# Designing a helical minibinder against a BON domain-containing protein

The site considered here poses a mixed chemical problem. Greasy and aromatic side chains lie close to acidic ones, so a binder must cover nonpolar surface without stranding carboxylates away from water or a polar partner. The target is a BON domain-containing protein from Nitrososphaerota, possibly just one domain of it, and the binder has 78 residues.

Target sequence: MLTVIKKHSNFNKILLIFFTFINKFHHLRIMTTMIQVNLEVGNVDSAEEWTNEIVNVYADMEISDVSISGNKISFKAGLSGMDDTTGDDIKLKIDEYATMSDVEIKNISC

Starting binder: SDLERIRRRTEGHPKAQRHYAVLKRNVDERRRNAGRPPSAAVIQFFATLHEKMAERFPDVLSEEDLDVIAAIIARVLA

Here is the predicted structure of the unmutated complex.
Amino acid sequence: MLTVIKKHSNFNKILLIFFTFINKFHHLRIMTTMIQVNLEVGNVDSAEEWTNEIVNVYADMEISDVSISGNKISFKAGLSGMDDTTGDDIKLKIDEYATMSDVEIKNISC
Amino acid sequence: SDLERIRRRTEGHPKAQRHYAVLKRNVDERRRNAGRPPSAAVIQFFATLHEKMAERFPDVLSEEDLDVIAAIIARVLA
């Protein structure tokens, strides 16, 4: 349960709607650099569910071209509106989410 | 500092140390972006991290330690 977020719920909802609208227009002006991600995970019930939840944790992360075979996961990822994103930037966020979700990363390349 | 208190509490506990590292990095990043209001995603991330640390490390982090973590988070989200 996210108690801090619950206290800010109505304000955050208004900001999220407005931010989503502005990001739609900014999409035309700022290209997001997309990085190919290939990883293998362990200690997870569903690699697909785990991968889909990453965008729920990181609202600024764009993910596309997801392919999952067992515990092997590949996708393209970027940070919205950033054209200088590196593979290390993406790896850092994936490592953090793996930590938060108690998921083992057996290997990763970005 | 409050972050150093938490770091010391997690010594000897690798999983807790990894959670501390996540906390510290995101606090430092938030401080670098203090001129911009936090997004809903940033707020949600910190709240989730606090919840996971409380859930996973009751034998490492006391209730007072968790209150310190909440205070750190509140300060950087203000």

All structures and outcomes here are computed predictions, not measurements.

In the starting model, two binder helices meet the target. On helix 2, Lys15 forms a salt bridge with target Asp102, His19 rests on Thr99, and Val22 lies against Glu96 and Thr99. Arg25 packs on Leu92 and pairs with Glu96, which also hydrogen-bonds to binder Asn26. On helix 3, Ala41 touches target Ala59, while Phe45, Thr48 and Leu49 gather around Met100. Binder Arg56 hydrogen-bonds to the Met100 backbone and leans on Ser101.

Mutations always refer to the binder. Each mutant is built on and compared with the template, the best design so far, which changes only when a mutant improves on it.

## The helix 3 face

L49K/L77M is predicted to impair binding. Binder Leu49 packs against target Met100, whereas Leu77, on helix 4, has no steady target contact. The mutant cannot be placed reliably on the target. Putting a charged amine beside a nonpolar methionine is the likelier cause, though the two mutations are not separated.

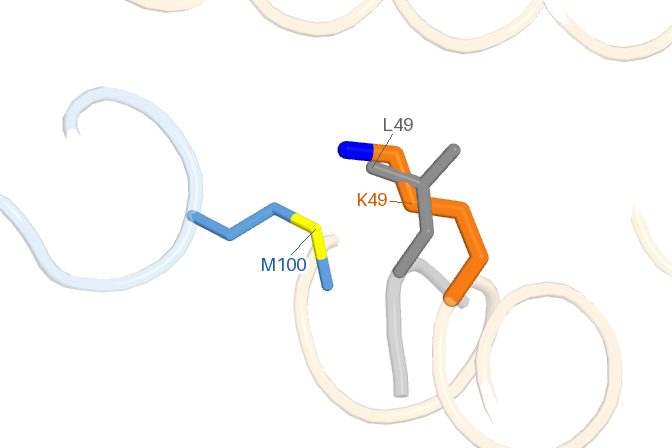
L49K beside target Met100, overlaid on the template's pose, with the old side chain gray, the new one orange and target residues blue. Dashes in these pictures mark polar contacts in a single prediction; some don't hold up in repeat predictions, and the text doesn't count them.

Q44F/R56K leaves predicted binding about the same, and the template stays. Where binder Gln44 only grazes target Asn56, Phe44 packs against Leu16 and Val57. Lys56 keeps the hydrogen bond to the Met100 backbone and trades packing on Ser101 for a salt bridge with Asp102. New contacts do not necessarily add up to a net gain.

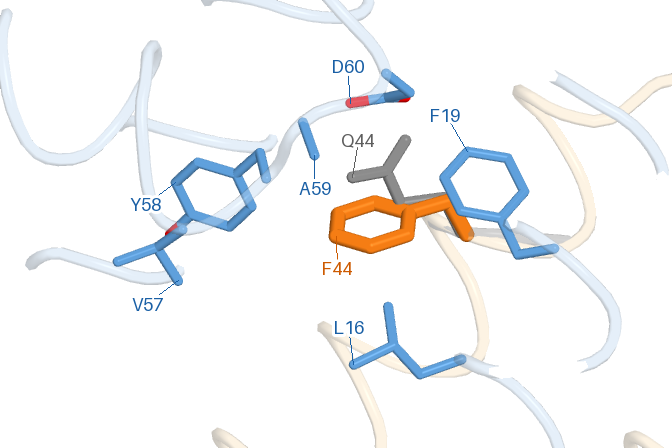
Q44F in the mutant's pose, with target residues including Leu16, Val57 and Tyr58.

For F45I/E51K, the prediction is impaired binding. Binder Phe45 lies on target Met100, Glu51 has no regular partner, and the mutant has no dependable pose. Isoleucine is hydrophobic too, but it may lack the reach and flat face of the ring. The charge reversal at position 51 could also contribute.

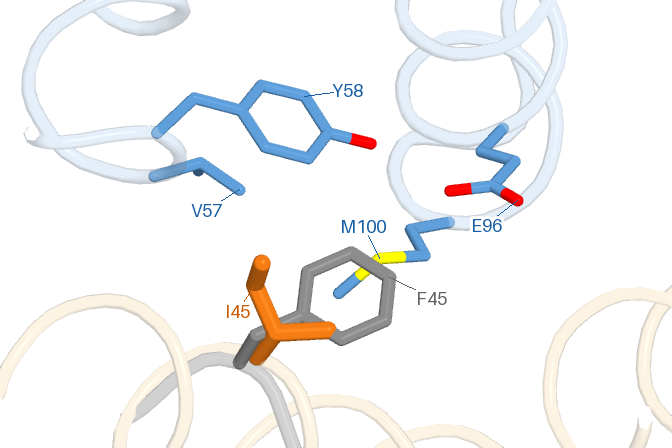
F45I overlaid on the template's pose, with target Val57, Tyr58, Glu96 and Met100.

## Around Thr99, Glu96 and Asp102

R18K is predicted to improve binding, and this mutant becomes the template. Arginine and lysine at this helix 2 position both merely brush target Thr99, and both are positive. The contacts do not explain the gain.

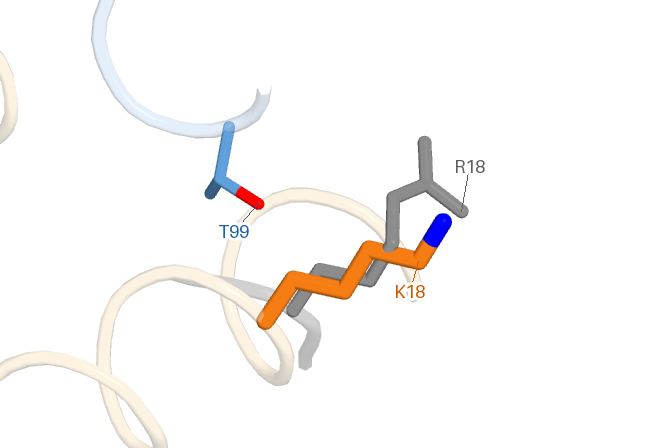
R18K next to target Thr99.

R25Q/A41I/F45L is predicted to impair binding severely. In the template, binder Arg25 packs on target Leu92 and Glu96 and forms a salt bridge with the latter, despite the like charge of Lys93 nearby. Ala41 sits against Asp60, and Phe45 against Tyr58, Tyr97 and Met100. No credible complex emerges for the mutant. Losing a charge, enlarging a small contact residue and removing a ring could each be responsible.

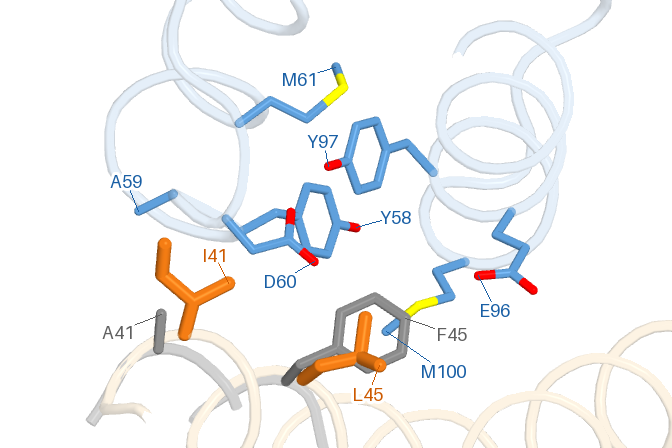
F45L and A41I overlaid on the template's pose, with target residues including Tyr58, Asp60, Tyr97 and Met100.

Binding is predicted to suffer with K15H/L49M. Binder His15 still touches target Asp102, but the salt bridge made by lysine is gone, as expected for a mostly neutral side chain. Met49 packs on Met100 as leucine does. The binder also shifts, and its Gln44 loses a hydrogen bond to the Val57 backbone. The missing ion pair is a plausible cause, although it is not tested alone.

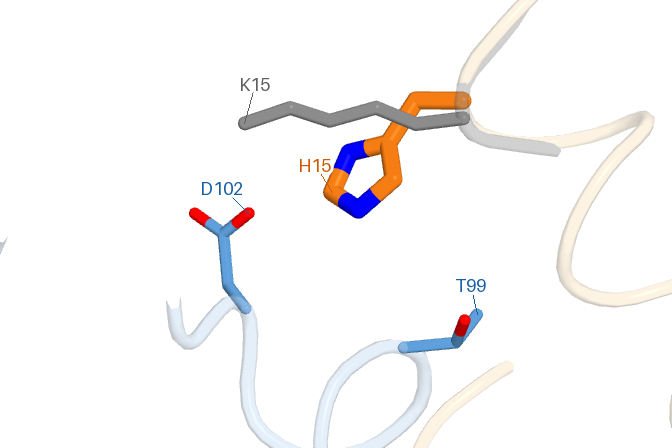
K15H in the mutant's pose, with target Thr99 and Asp102.

E11A/H19S is predicted to improve binding greatly, and both mutations enter the template. Binder position 11, in a loop, has no steady target contact before or after. His19 packs on target Thr99, whereas the smaller Ser19 hardly reaches it. The pose shifts: binder Lys15 and Arg56 now pack on Asp102, and Arg56 gains a salt bridge to it. Removing the ring may let the binder settle closer there, and removing a negative charge may suit an acidic site, but neither mutation can take the credit alone.

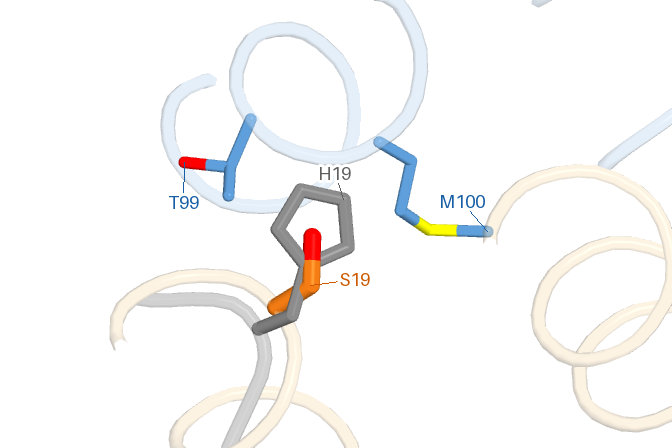
H19S with target Thr99 and Met100.

## Helix 3 and the surroundings of Met100

A40E/M53F is predicted to impair binding sharply. Neither of these helix 3 positions makes steady contact with the target, in either template or mutant, yet the pose moves. Direct contacts offer no explanation.

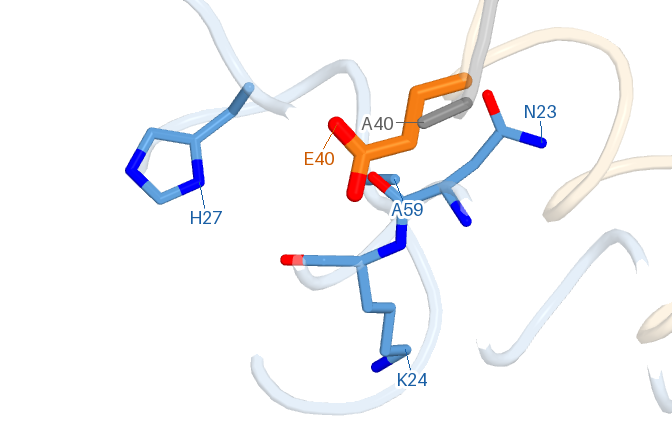
A40E in the mutant's pose, with target Asn23, Lys24, His27 and Ala59.

On its own, L49Y brings a large predicted impairment of binding. Binder Leu49 packs on target Met100, and with tyrosine in its place no reliable pose is found. A bulky ring tipped with a hydroxyl probably fits this space poorly. Together with the earlier mutant containing Lys49, this suggests a need for a nonpolar side chain of moderate size.

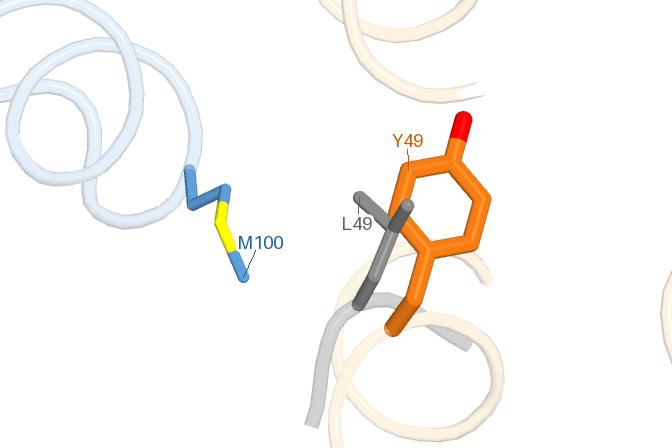
L49Y overlaid on the template's pose, beside target Met100.

K52A, another single mutation, is predicted to impair binding heavily. In the template, binder Lys52 lies against target Met100, while the alanine mutant has no well-defined placement. Lysine is more than a charge: its methylene groups can cover nonpolar surface while its amine stays in water. Alanine offers neither that reach nor the charge.

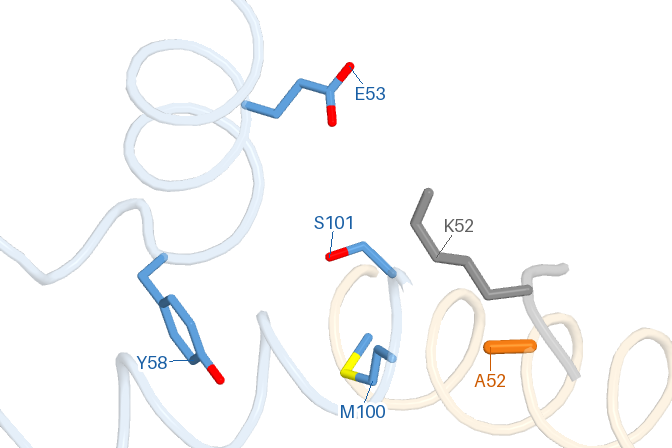
K52A with target Glu53, Tyr58, Met100 and Ser101.

With K15T/Q44R/K52R, predicted binding is badly impaired. The template's Lys15 packs and pairs with target Asp102, Gln44 skims Asn56, and Lys52 rests on Met100. The mutant's pose is uncertain. Threonine cannot form the salt bridge, which may be enough to account for the result, so we cannot tell whether arginine could stand in for Lys52.

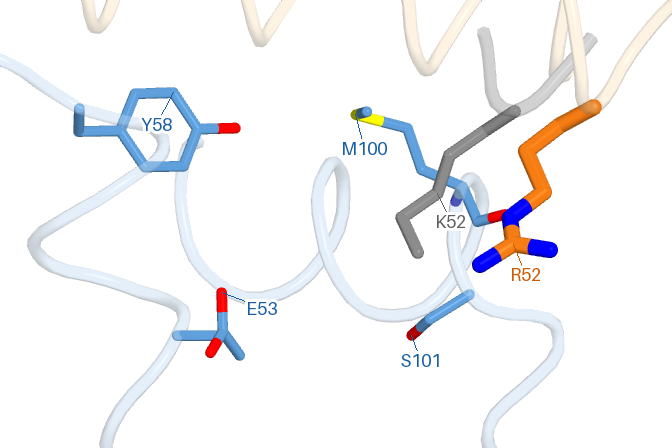
K52R with target Glu53, Tyr58, Met100 and Ser101.

F45L/K52S is also predicted to impair binding greatly. Binder Phe45 spans target Tyr58 and Met100, and Lys52 covers more of that methionine. With both side chains made smaller, no convincing complex forms. Reduced cover for Met100 is a reasonable inference, though the share due to each mutation is unknown.

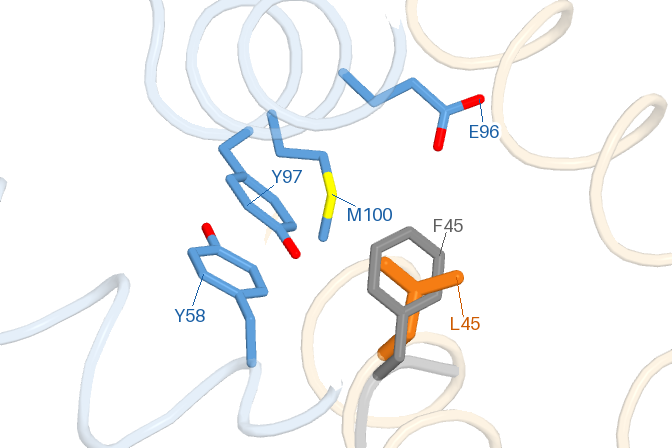
F45L overlaid on the template's pose, with target Tyr58, Glu96, Tyr97 and Met100.

A steep impairment of binding is predicted for F45L/K52E. The same template contacts are at stake, binder Phe45 with target Tyr58 and Met100, and Lys52 with Met100, and again the mutant has no trustworthy pose. Glutamate is longer than serine, but it brings negative charge toward an already acidic site. Since Leu45 is present in both mutants, the pair says little about charge alone.

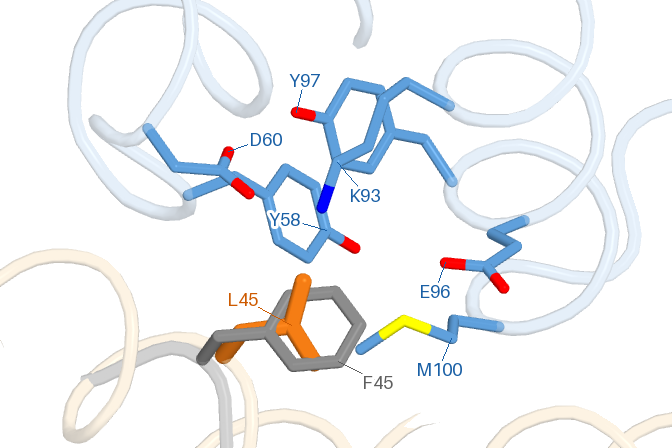
F45L overlaid on the template's pose, with target residues including Tyr58, Tyr97 and Met100.

## The polar rim and the positions behind it

S19Q/N26Y/Q44R is predicted to impair binding markedly. In the template, binder Ser19 and Gln44 only lightly touch target Thr99 and Asn56, respectively, while Asn26 hydrogen-bonds to Glu96. The mutant cannot be positioned with confidence. Tyrosine is probably too long to reproduce the asparagine's bond, and glutamine returns bulk to position 19. Arg44 has now appeared twice, but never alone.

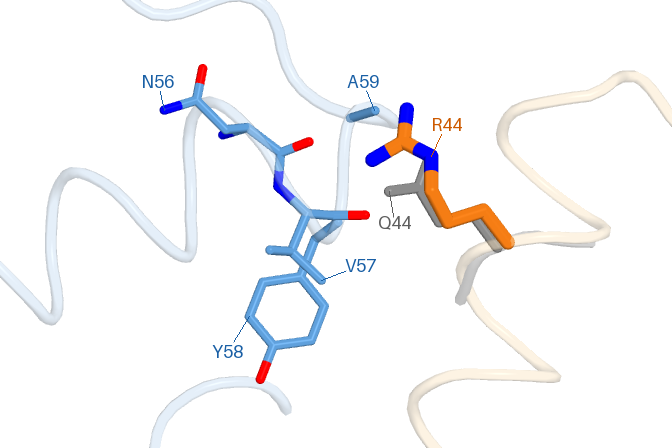
Q44R overlaid on the template's pose, with target Asn56, Val57, Tyr58 and Ala59.

H13N/M53F is predicted to improve binding and is carried forward as the template. Neither binder position, 13 in a loop or 53 on helix 3, steadily touches the target before or after, so any effect is presumably indirect. Phe53 is evidently acceptable in this setting. That casts suspicion on A40E in the earlier pairing, unless Asn13 compensates for the phenylalanine.

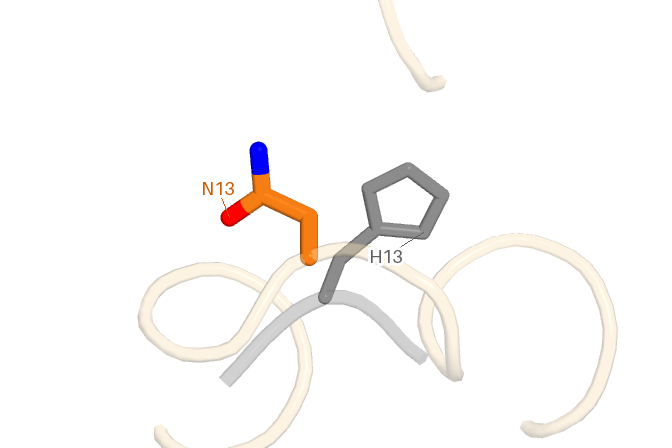
H13N, with no target residue close enough to be drawn.

The single mutation K52Q is predicted to impair binding severely. Binder Lys52 packs on target Met100, and the glutamine mutant yields no dependable pose. Glutamine keeps much of the length but has a shorter nonpolar stem and no charge. Read alongside K52A, this suggests that the position needs lysine's long stem, its positive tip, or both.

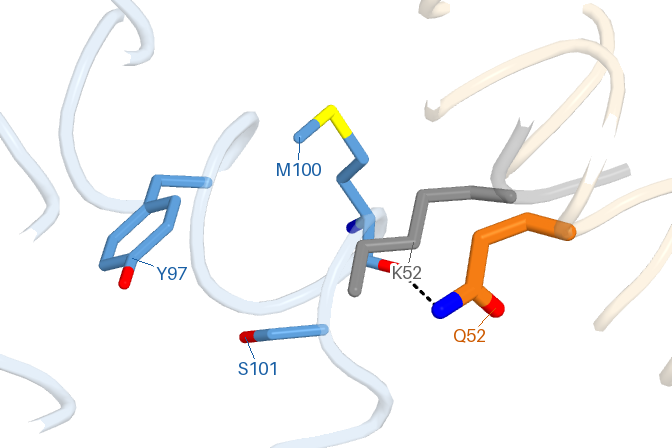
K52Q with target Tyr97, Met100 and Ser101.

For R25M/Q44E/K52S, the model predicts greatly impaired binding. The template's Arg25 packs on target Leu92 and pairs with Glu96, Gln44 grazes Asn56 and Val57, and Lys52 covers Met100. The mutant finds no clear placement. Methionine might preserve the packing at position 25, but not the salt bridge. Overall, the binder loses two positive charges and gains a negative one, probably a poor exchange here, and the loss of Lys52 might suffice by itself.

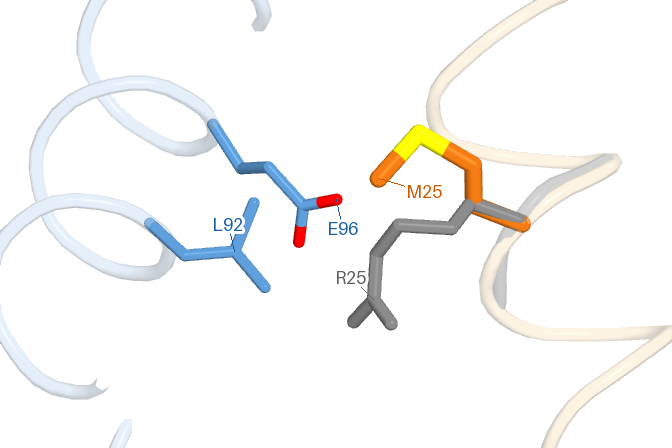
R25M overlaid on the template's pose, with target Leu92 and Glu96.

T48M/R56M is predicted to impair binding by a wide margin. Binder Thr48 fits against target Val57 and Met100. Arg56 hydrogen-bonds to the backbone of Thr99 and Met100, packs on Met100 and Asp102, and forms a salt bridge with Asp102. The mutant gives no reliable complex. Methionine cannot replace those polar interactions, whereas lysine supplied similar ones in an earlier mutant. Crowding at position 48 may add to the loss.

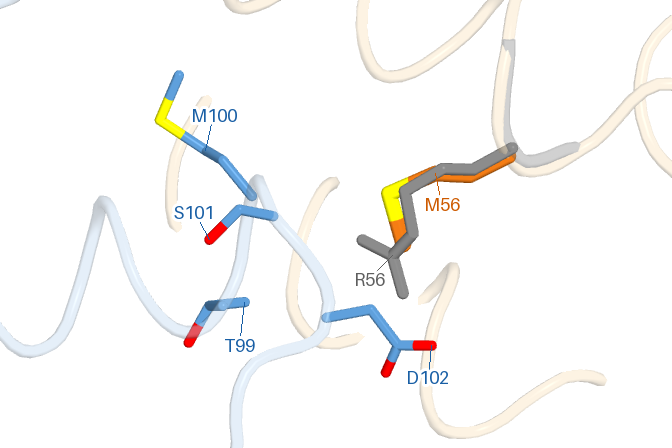
R56M overlaid on the template's pose, with target Thr99, Met100, Ser101 and Asp102.

T10V/K18R/K24R is predicted to improve binding and becomes the template. Binder positions 10, on helix 1, and 24, on helix 2, have no steady target contact in either form. Arg18 brushes target Thr99 just as lysine does. The contacts leave this gain unexplained. Because it includes the reversal of R18K, lysine at position 18 should not be read as a general preference.

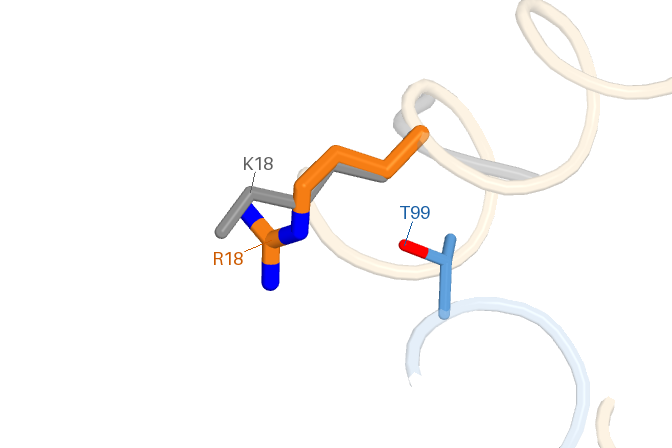
K18R next to target Thr99.

## What the target wants from a binder

The best design overall is this last template, with predicted binding far better than at the start and a confidently modelled interface. It differs from the starting binder by T10V/E11A/H13N/H19S/K24R/M53F.

Final binder: SDLERIRRRVAGNPKAQRSYAVLRRNVDERRRNAGRPPSAAVIQFFATLHEKFAERFPDVLSEEDLDVIAAIIARVLA

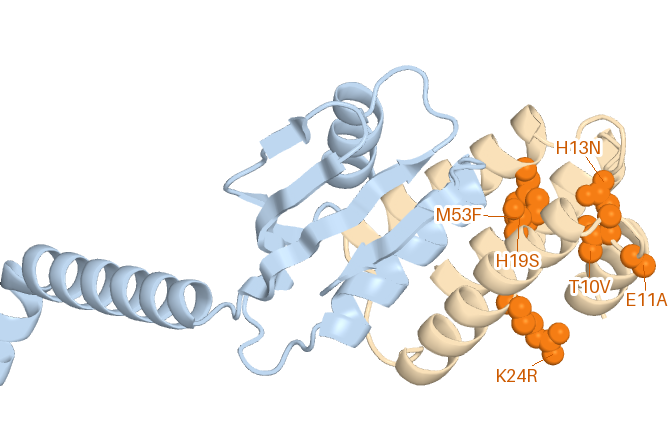
The final complex, with the target pale blue, the binder pale orange and side chains that differ from the start as orange spheres.

The predictions favor enclosing target Met100 with a close-fitting set of binder side chains. Aromatic Phe45 also touches Tyr58, compact Thr48 meets Val57, and the long Lys52 extends to Tyr97, while Leu49 and Val22 add aliphatic packing. Single mutations give the firmest support for keeping Leu49 and Lys52. The case for the others rests on modelled contacts and, for Phe45 and Thr48, combined mutations.

Around that core, the models favor complementary polar groups. Binder Lys15 and Arg56 supply positive charge to target Asp102, with Arg56 also bonding to the Thr99 and Met100 backbone. Arg25 and Asn26 satisfy Glu96. At the edge, small Ala41 lies against Ala59 and Asp60, and Gln44 bonds to the Asn56 backbone. A small residue at position 19 accompanies the largest predicted gain, together with Ala11.

The predictions argue against shortening or neutralizing Lys52, putting a bulky ring or a charge at position 49, replacing the Phe45 ring with an aliphatic group, and removing the positive charges that face Glu96 and Asp102. They favor keeping these contacts intact while varying the positions around them.